User: The target is peptide deformylase from Elusimicrobiota.

Target sequence: MAVLKICRYGEPVLRQRTKPAEYGEIAGRLPELLRDMWDTCAAANGVGLAANQIGLPLRLAVIALPVGKDQVRRFVLLNPKIVGKAGLMEEDEGCLSFPGFFAPTKRYAEVKVRAQDEEGRHYELSARGLLAKALQHEIDHLDGKLLIDRVAPVDKSQVKDHLKEVVRSWDKPQSNKAGQKQNGKA

Starting binder: MPFYLGKEYLKSLKNGDEIRSVLHFLLELFKNSQTEEQREYVLEQIERLKEFAGPSTIEEILKQ

Computed backbone of the complex, before any changes:
């Protein structure tokens, strides 16, 4: 098992659009890759991770969220596509590729997604709330989009200044703690 | 995406079982954290859950 390095904002792979993958071509290596993605996501306190974030321009992401009594729902998103969307929600959002950074984003409150699972089987998922946000966030990565692309126009200037300060702090250990504060507009 | 206990997510938690599930997930994240910064992040989320659910609720779950 391996905890992989997560690419940070500024690295080109985070802006690459991924190609759909043929399950049959990746099936042999997918179990180990998924295990590494799950381990990497969990170690970083994440509920979702896209392959772009570990340097792979592959249309694959994983999500894990707590549900009900001591259960975690896990989703493998191979070749995901949003096929339905409704409503609006606005809340602070972070990203594992932006350590210490949170910004208010606008997301659809509801989404319907088609994807393939870890065995290449097609499935459809309707989601609200945190799962809907996670799905949109991870699929954006696979399209080369980042949470800063989802900030409302009225917030863009302030978010840009905040982002610059957080990025500068990545080379200074004490500054990293200050950049994780929830001083956002959520 | 990091696990972040925002106001809307917290409001969606309907009962003690859901709160327990979130707390247990956070404790697992804490155990698996690789750095002090990651551990501090999880503690911040636990504090957000505590402010929402009340300290006595969190203490009861921790005793179980």
């Amino acid at each position: 098992m391996a905890v992989l390095k997560i690419c940070r904002y500024g690295e080109p792979v985070l802006r690459q659009r991924t190609k759909p993958a043929e399950y049959g071509e990746i099936a042999g290596r997918l179990p180990e890759l998924l295990r590494d993605m799950w381990d990497t996501c969990a170690a970083a306190n994440g509920v979702g991770l896209a392959a772009n974030q570990i340097g792979l321009p592959l249309r694959l992401a994983v999500i894990a969220l707590p549900v009900g009594k001591d259960q975690v729902r896990r989703f493998v998103l191979l070749n995901p596509k949003i096929v339905g969307k409704a409503g609006l929600m606005e809340e602070d959002e972070g990203c594992l590729s932006f350590p210490g950074f949170f910004a208010p984003t606008k997301r659809y409150a509801e989404v319907k997604v088609r994807a393939q699972d870890e065995e290449g089987r097609h499935y459809e998922l309707s989601a609200r709330g945190l799962l809907a946000k996670a799905l949109q966030h991870e699929i954006d990565h696979l399209d080369g989009k980042l949470l800063i692309d989802r900030v409302a126009p009225v917030d863009k200037s302030q978010v840009k200044d905040h982002l610059k300060e957080v990025v500068r702090s990545w080379d200074k250990p004490q500054s990293n703690k200050a950049g994780q504060k929830q001083n956002g507009k959520a | 995406m990091p696990f972040y206990l925002g106001k809307e997510y917290l409001k969606s938690l309907k009962n003690g079982d859901e709160i327990r599930s979130v707390l247990h997930f956070l404790l697992e994240l804490f155990k698996n954290s690789q750095t002090e910064e990651q551990r501090e992040y999880v503690l911040e989320q636990i504090e957000r859950l505590k402010e929402f659910a009340g300290p006595s609720t969190i203490e009861e779950i921790l005793k179980q």

Advisor: All structures and outcomes here come from computation rather than measurement.

User: In the first trial, would R48→Q be a step backward? Binder R48, in helix 3, has no stable target contact.

Advisor: Yes, predicted binding worsens sharply, and no reliable bound arrangement emerges. Contacts don't explain this; perhaps the arginine supports the binder's fold.

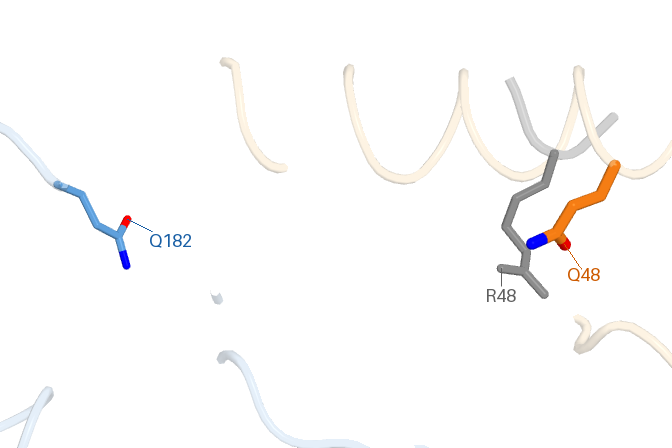
R48→Q near target Q182, with the old side chain gray, the new one orange and target residues blue. Here and below, any dashes link polar atoms that lie close in one sampled model; the text goes by what most predictions agree on, which may be fewer bonds.

User: Does E8→S improve on the incumbent, the best design so far? Binder E8, in helix 1, touches target E91 and hydrogen-bonds to it through its own backbone.

Advisor: No, it's predicted to bind more poorly. Serine bonds to E91 through its side chain instead, apparently an inferior substitute.

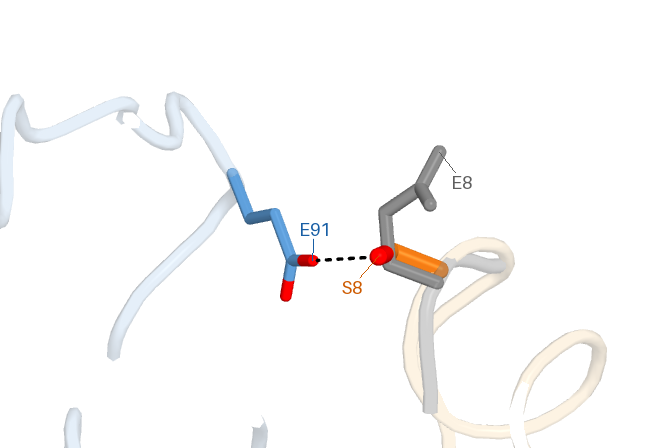
E8→S beside target E91.

User: Is Q38→R a downgrade? Binder Q38, in helix 3, hydrogen-bonds with target A43 and N45.

Advisor: Yes, a predicted downgrade. Arginine keeps both bonds and adds packing against target A43 and A44, so the contacts leave the decline unexplained.

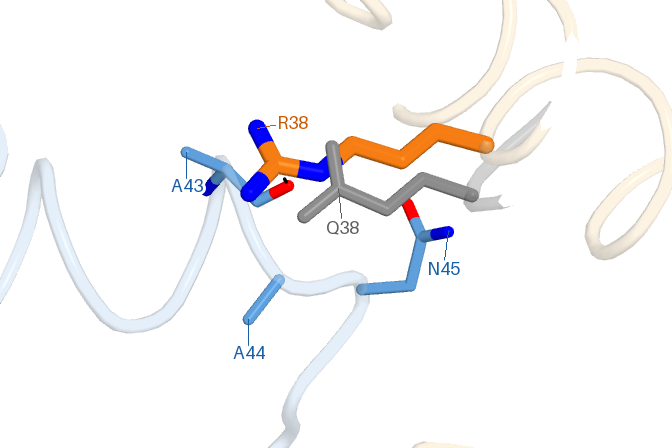
Q38→R with target A43, A44 and N45.

User: Which binds more tightly, P2→D/G6→K or the incumbent? In the binder's opening loop, P2 rests against target G94, C95, L96 and F102, while G6 grazes target E91.

Advisor: The incumbent, by a wide predicted margin. The variant cannot be placed reliably. Aspartate may suit those largely nonpolar neighbours badly, but either mutation could be responsible.

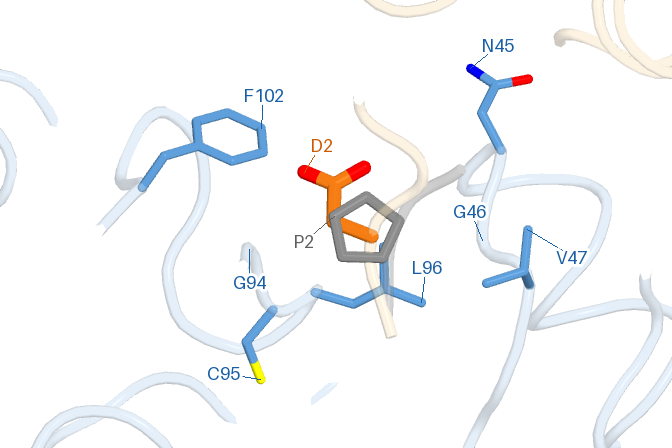
P2→D with target G94, C95, L96 and F102.

User: How's binding affected by Y4→F/R20→F? Binder loop residue Y4 contacts target D92 and F102; R20, in helix 2, brushes target D70.

Advisor: Very negatively, in the prediction. F4 keeps its partners and F20 lies against D70, but binder F3 and Q38 lose hydrogen bonds to target N45, as does S21 to target V67. Those losses may outweigh the added packing.

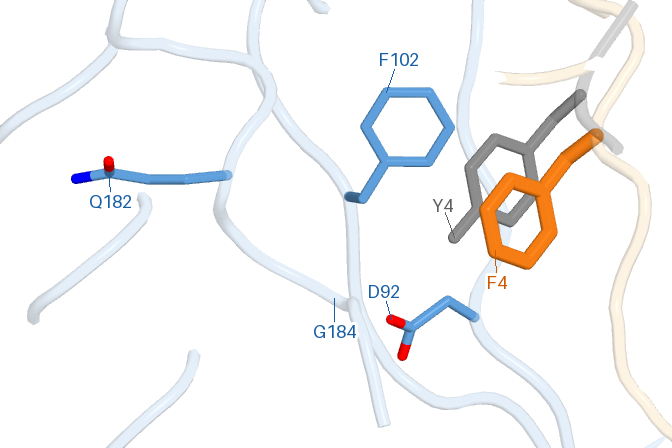
Y4→F with target D92 and F102.

User: Does V42→A make the binder less sticky? Its V42, in helix 3, only skims target N45.

Advisor: Yes, far less sticky, as modelled. Alanine skims N45 too, so the cause may be lost packing within the binder.

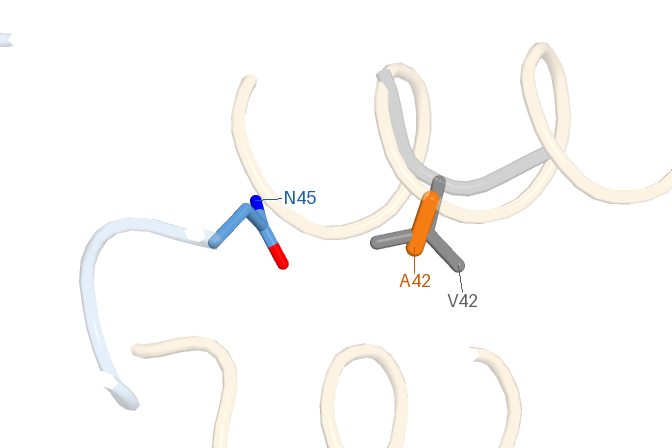
V42→A near target N45.

User: Would E37→L be a step backward? Binder E37, in helix 3, makes no lasting target contact.

Advisor: No, the prediction is more like standing still. Leucine finds no steady partner either, which may be why. The starting design remains the incumbent.

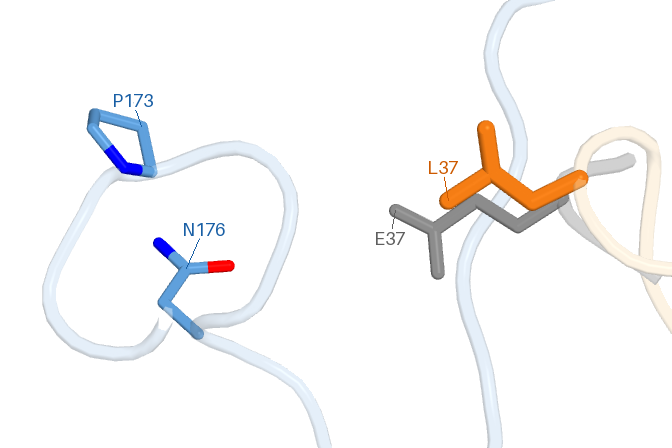
E37→L with target P173 and N176.

User: Is the P2→Q version a better binder? It replaces the loop proline lying against target G94, C95, L96 and F102.

Advisor: Yes, it's predicted to be better, and becomes the incumbent. Glutamine still touches G94, L96 and F102, forms a backbone hydrogen bond with G94, and bonds through its side chain to the backbone of target A44 and N45. Unlike proline, it offers a backbone NH and a long polar arm, and bridging these two target segments probably explains the gain.

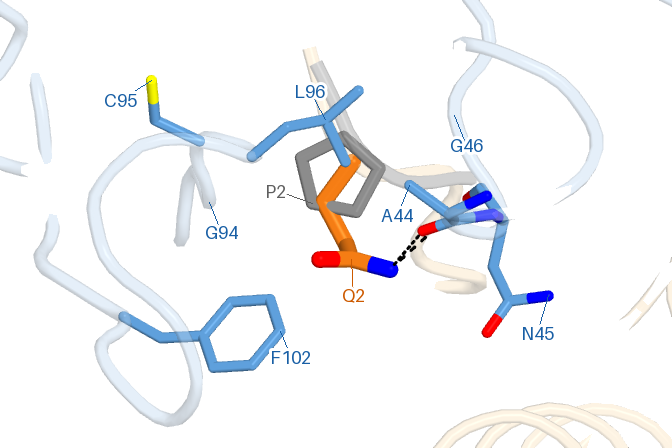
P2→Q with target A44, N45, G94, L96 and F102.

User: Should K7→M/L29→F count as a downgrade? Binder K7, in helix 1, now just grazes target E91; L29, in helix 2, contacts target A42 and N45.

Advisor: Yes, a large computed downgrade. M7's backbone bonds to E91 and F29 meets target N45 and V47, but binder F3 loses its backbone bond with N45. The bigger ring may crowd that area, though neither mutation is tested alone.

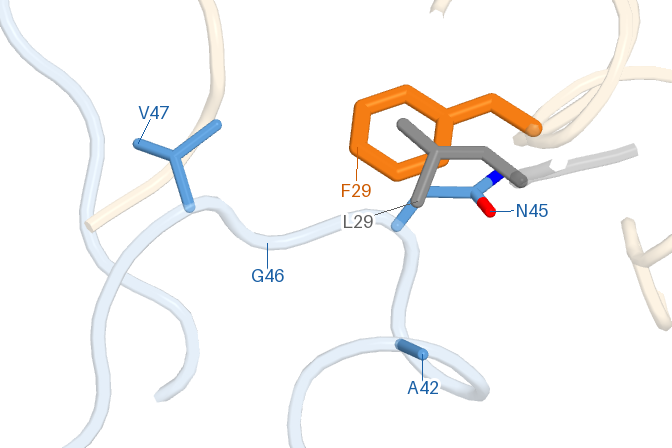
L29→F with target A42, N45 and V47.

User: Compare E18→Y/Y41→N with the incumbent: which binds more tightly? Binder E18, in helix 2, brushes target G68; Y41, in helix 3, leans on target N45 and F102.

Advisor: The incumbent is predicted to, by far. Y18 settles against G68, but N41 hardly reaches F102. Losing the aromatic ring at position 41 is a plausible, unproven cause.

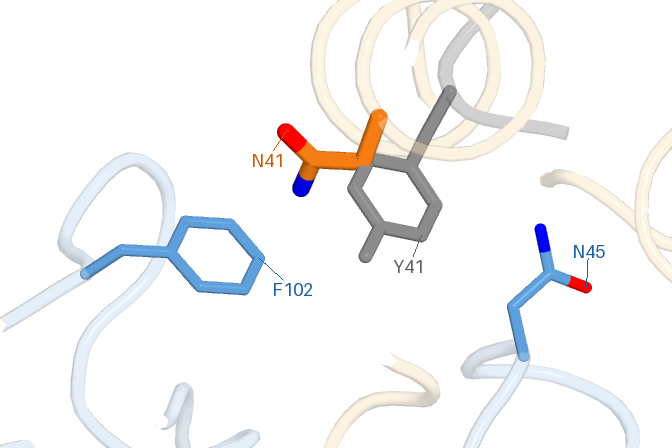
Y41→N with target N45 and F102.

User: How does Q2→N affect binding? Binder Q2 links target A44 and N45 with G94.

Advisor: Negatively, by prediction. Asparagine keeps the G94 bond, but its side chain bonds to the backbone of target C95 instead of A44 and N45. One carbon shorter, it probably cannot span the gap.

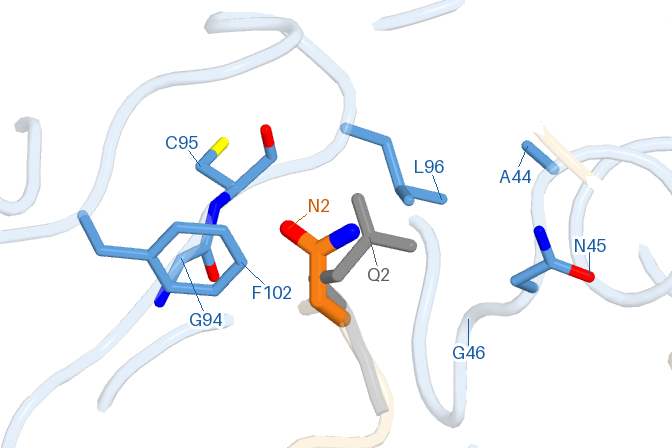
Q2→N with target A44, N45, G94 and C95.

User: Is the binder less sticky with L29→M/E37→D? Its L29 touches target A42 and N45, while E37 has no regular partner.

Advisor: Yes, it's expected to be less sticky. M29 retains only N45, D37 grazes target A178, and binder F3 loses its N45 bond. A looser fit around N45 may be responsible.

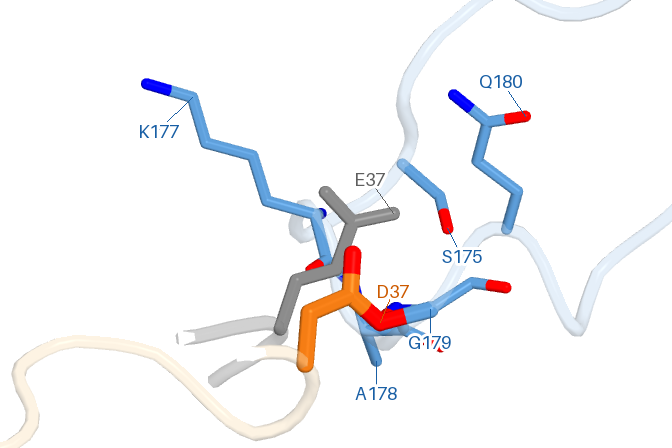
E37→D near target K177, A178 and G179.

User: Would M1→F/E8→S set the binder back? Its N-terminal M1 nestles among target V47, E93, K133, A134 and H137, with backbone bonds to V47, G48 and E138. Binder E8 bonds to target E91.

Advisor: Yes, predicted binding worsens greatly. F1 keeps those contacts and adds target L130, and S8 still bonds to E91, but binder F3 loses its bond with target N45. E8→S alone was already unfavorable; the rigid ring may also displace the loop.

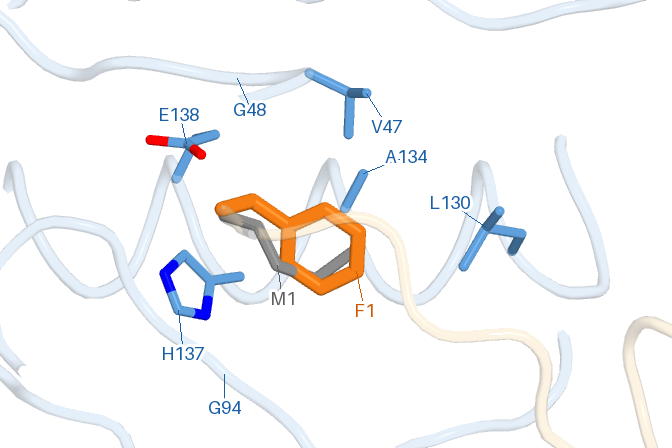
M1→F with target V47, L130, A134 and H137.

User: Does F3→M/S21→D make a better binder? Its loop residue F3 bonds with target N45 and touches V47, P66 and L130. Binder S21, in helix 2, touches target G68 and bonds to the backbone of V67 and Q71.

Advisor: No, a much poorer one, as computed. M3 loses N45 and L130. D21 bonds to the backbone of target K69 but sits near negatively charged D70. Both lost anchoring and repulsion could contribute.

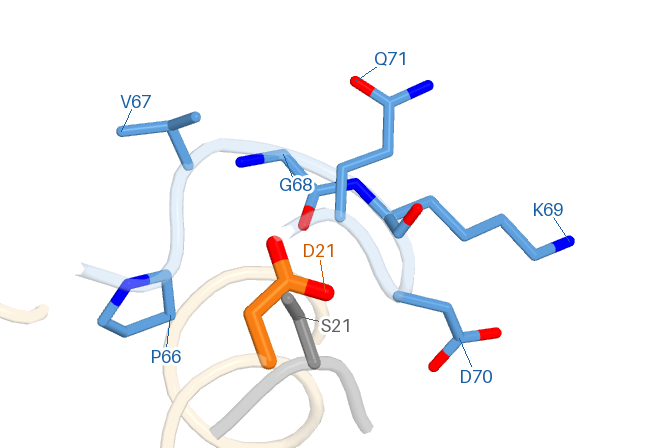
S21→D with target G68, K69, D70 and Q71.

User: Is M1→E a downgrade? It replaces the methionine tucked among target V47, E93, K133, A134 and H137.

Advisor: Yes, a severe predicted downgrade. Glutamate keeps the backbone bonds and forms a salt bridge with K133, but approaches the like-charged E93. This partly nonpolar pocket probably prefers an uncharged occupant.

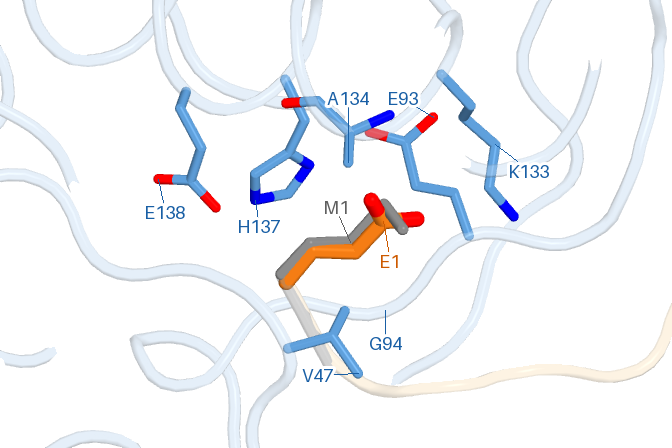
M1→E with target V47, E93, K133 and H137.

User: Which holds the target more tightly, Y4→L/S21→A or the incumbent? Binder Y4 now touches target F102, while S21 contacts target G68 and bonds to V67 and Q71.

Advisor: The variant is predicted to, and both mutations are carried forward. L4 fits against target D92 and F102, and A21 against target K69. Binder E18 and H24 gain packing with target G68 and Q71, respectively. Smaller nonpolar side chains may let the surfaces settle together despite the lost hydrogen bonds, but neither mutation can take sole credit.

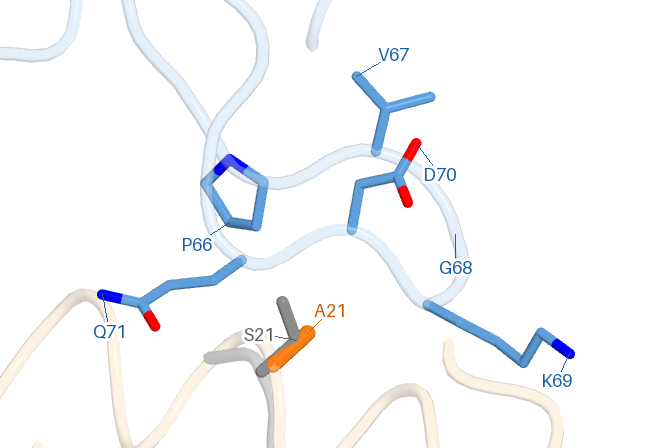
S21→A with target V67, G68, K69 and Q71.

User: What does Q2→N/E44→L do to binding? Binder Q2 bridges target A44, N45 and G94; E44, in the binder's helix 3, has no persistent contact.

Advisor: Predicted binding falls steeply. N2 again swaps the A44 and N45 bonds for one to target C95, and L44 finds no steady partner. The shorter side chain probably contributes, as it did alone, but its contacts don't explain the larger drop.

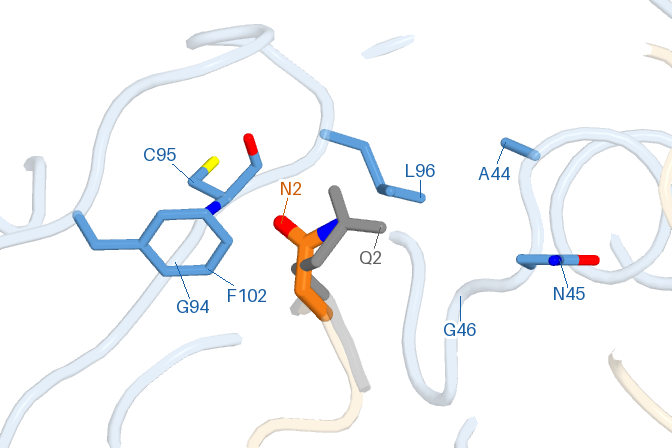
Q2→N among target A44, N45, G94 and C95.

User: Which design is best overall?

Advisor: The one carrying P2→Q/Y4→L/S21→A, which has a confidently modelled interface and is predicted to bind better than the start.

Final binder: MQFLLGKEYLKSLKNGDEIRAVLHFLLELFKNSQTEEQREYVLEQIERLKEFAGPSTIEEILKQ

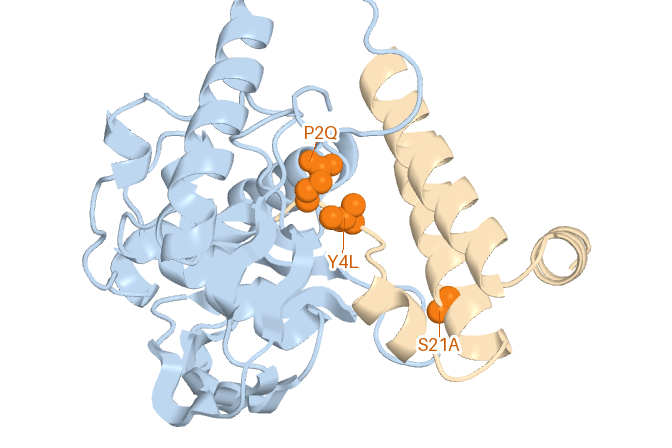
The final complex, with the target pale blue, the binder pale orange and side chains that differ from the start as orange spheres.

User: What does this target want from a binder?

Advisor: The predictions favor an N-terminal loop held by backbone hydrogen bonds. They prefer flexible, uncharged methionine at position 1, glutamine at 2 to bridge target A44, N45 and G94, and an aromatic ring at 3, whose backbone bond with target N45 disappears in many poorer variants. Compact nonpolar residues, leucine at 4 and alanine at 21, are favored as a pair.

The binder's helices supply support: E8 against target E91, hydrophobic F25 against target V47 and P66, and L29 and aromatic Y41 around target N45.

The predictions argue against acid or a ring at position 1, shortening position 2, and acid near target D70, though some of that evidence comes from paired mutations. They also favor keeping binder Q38, V42 and R48, even though the last two scarcely meet the target in the starting design.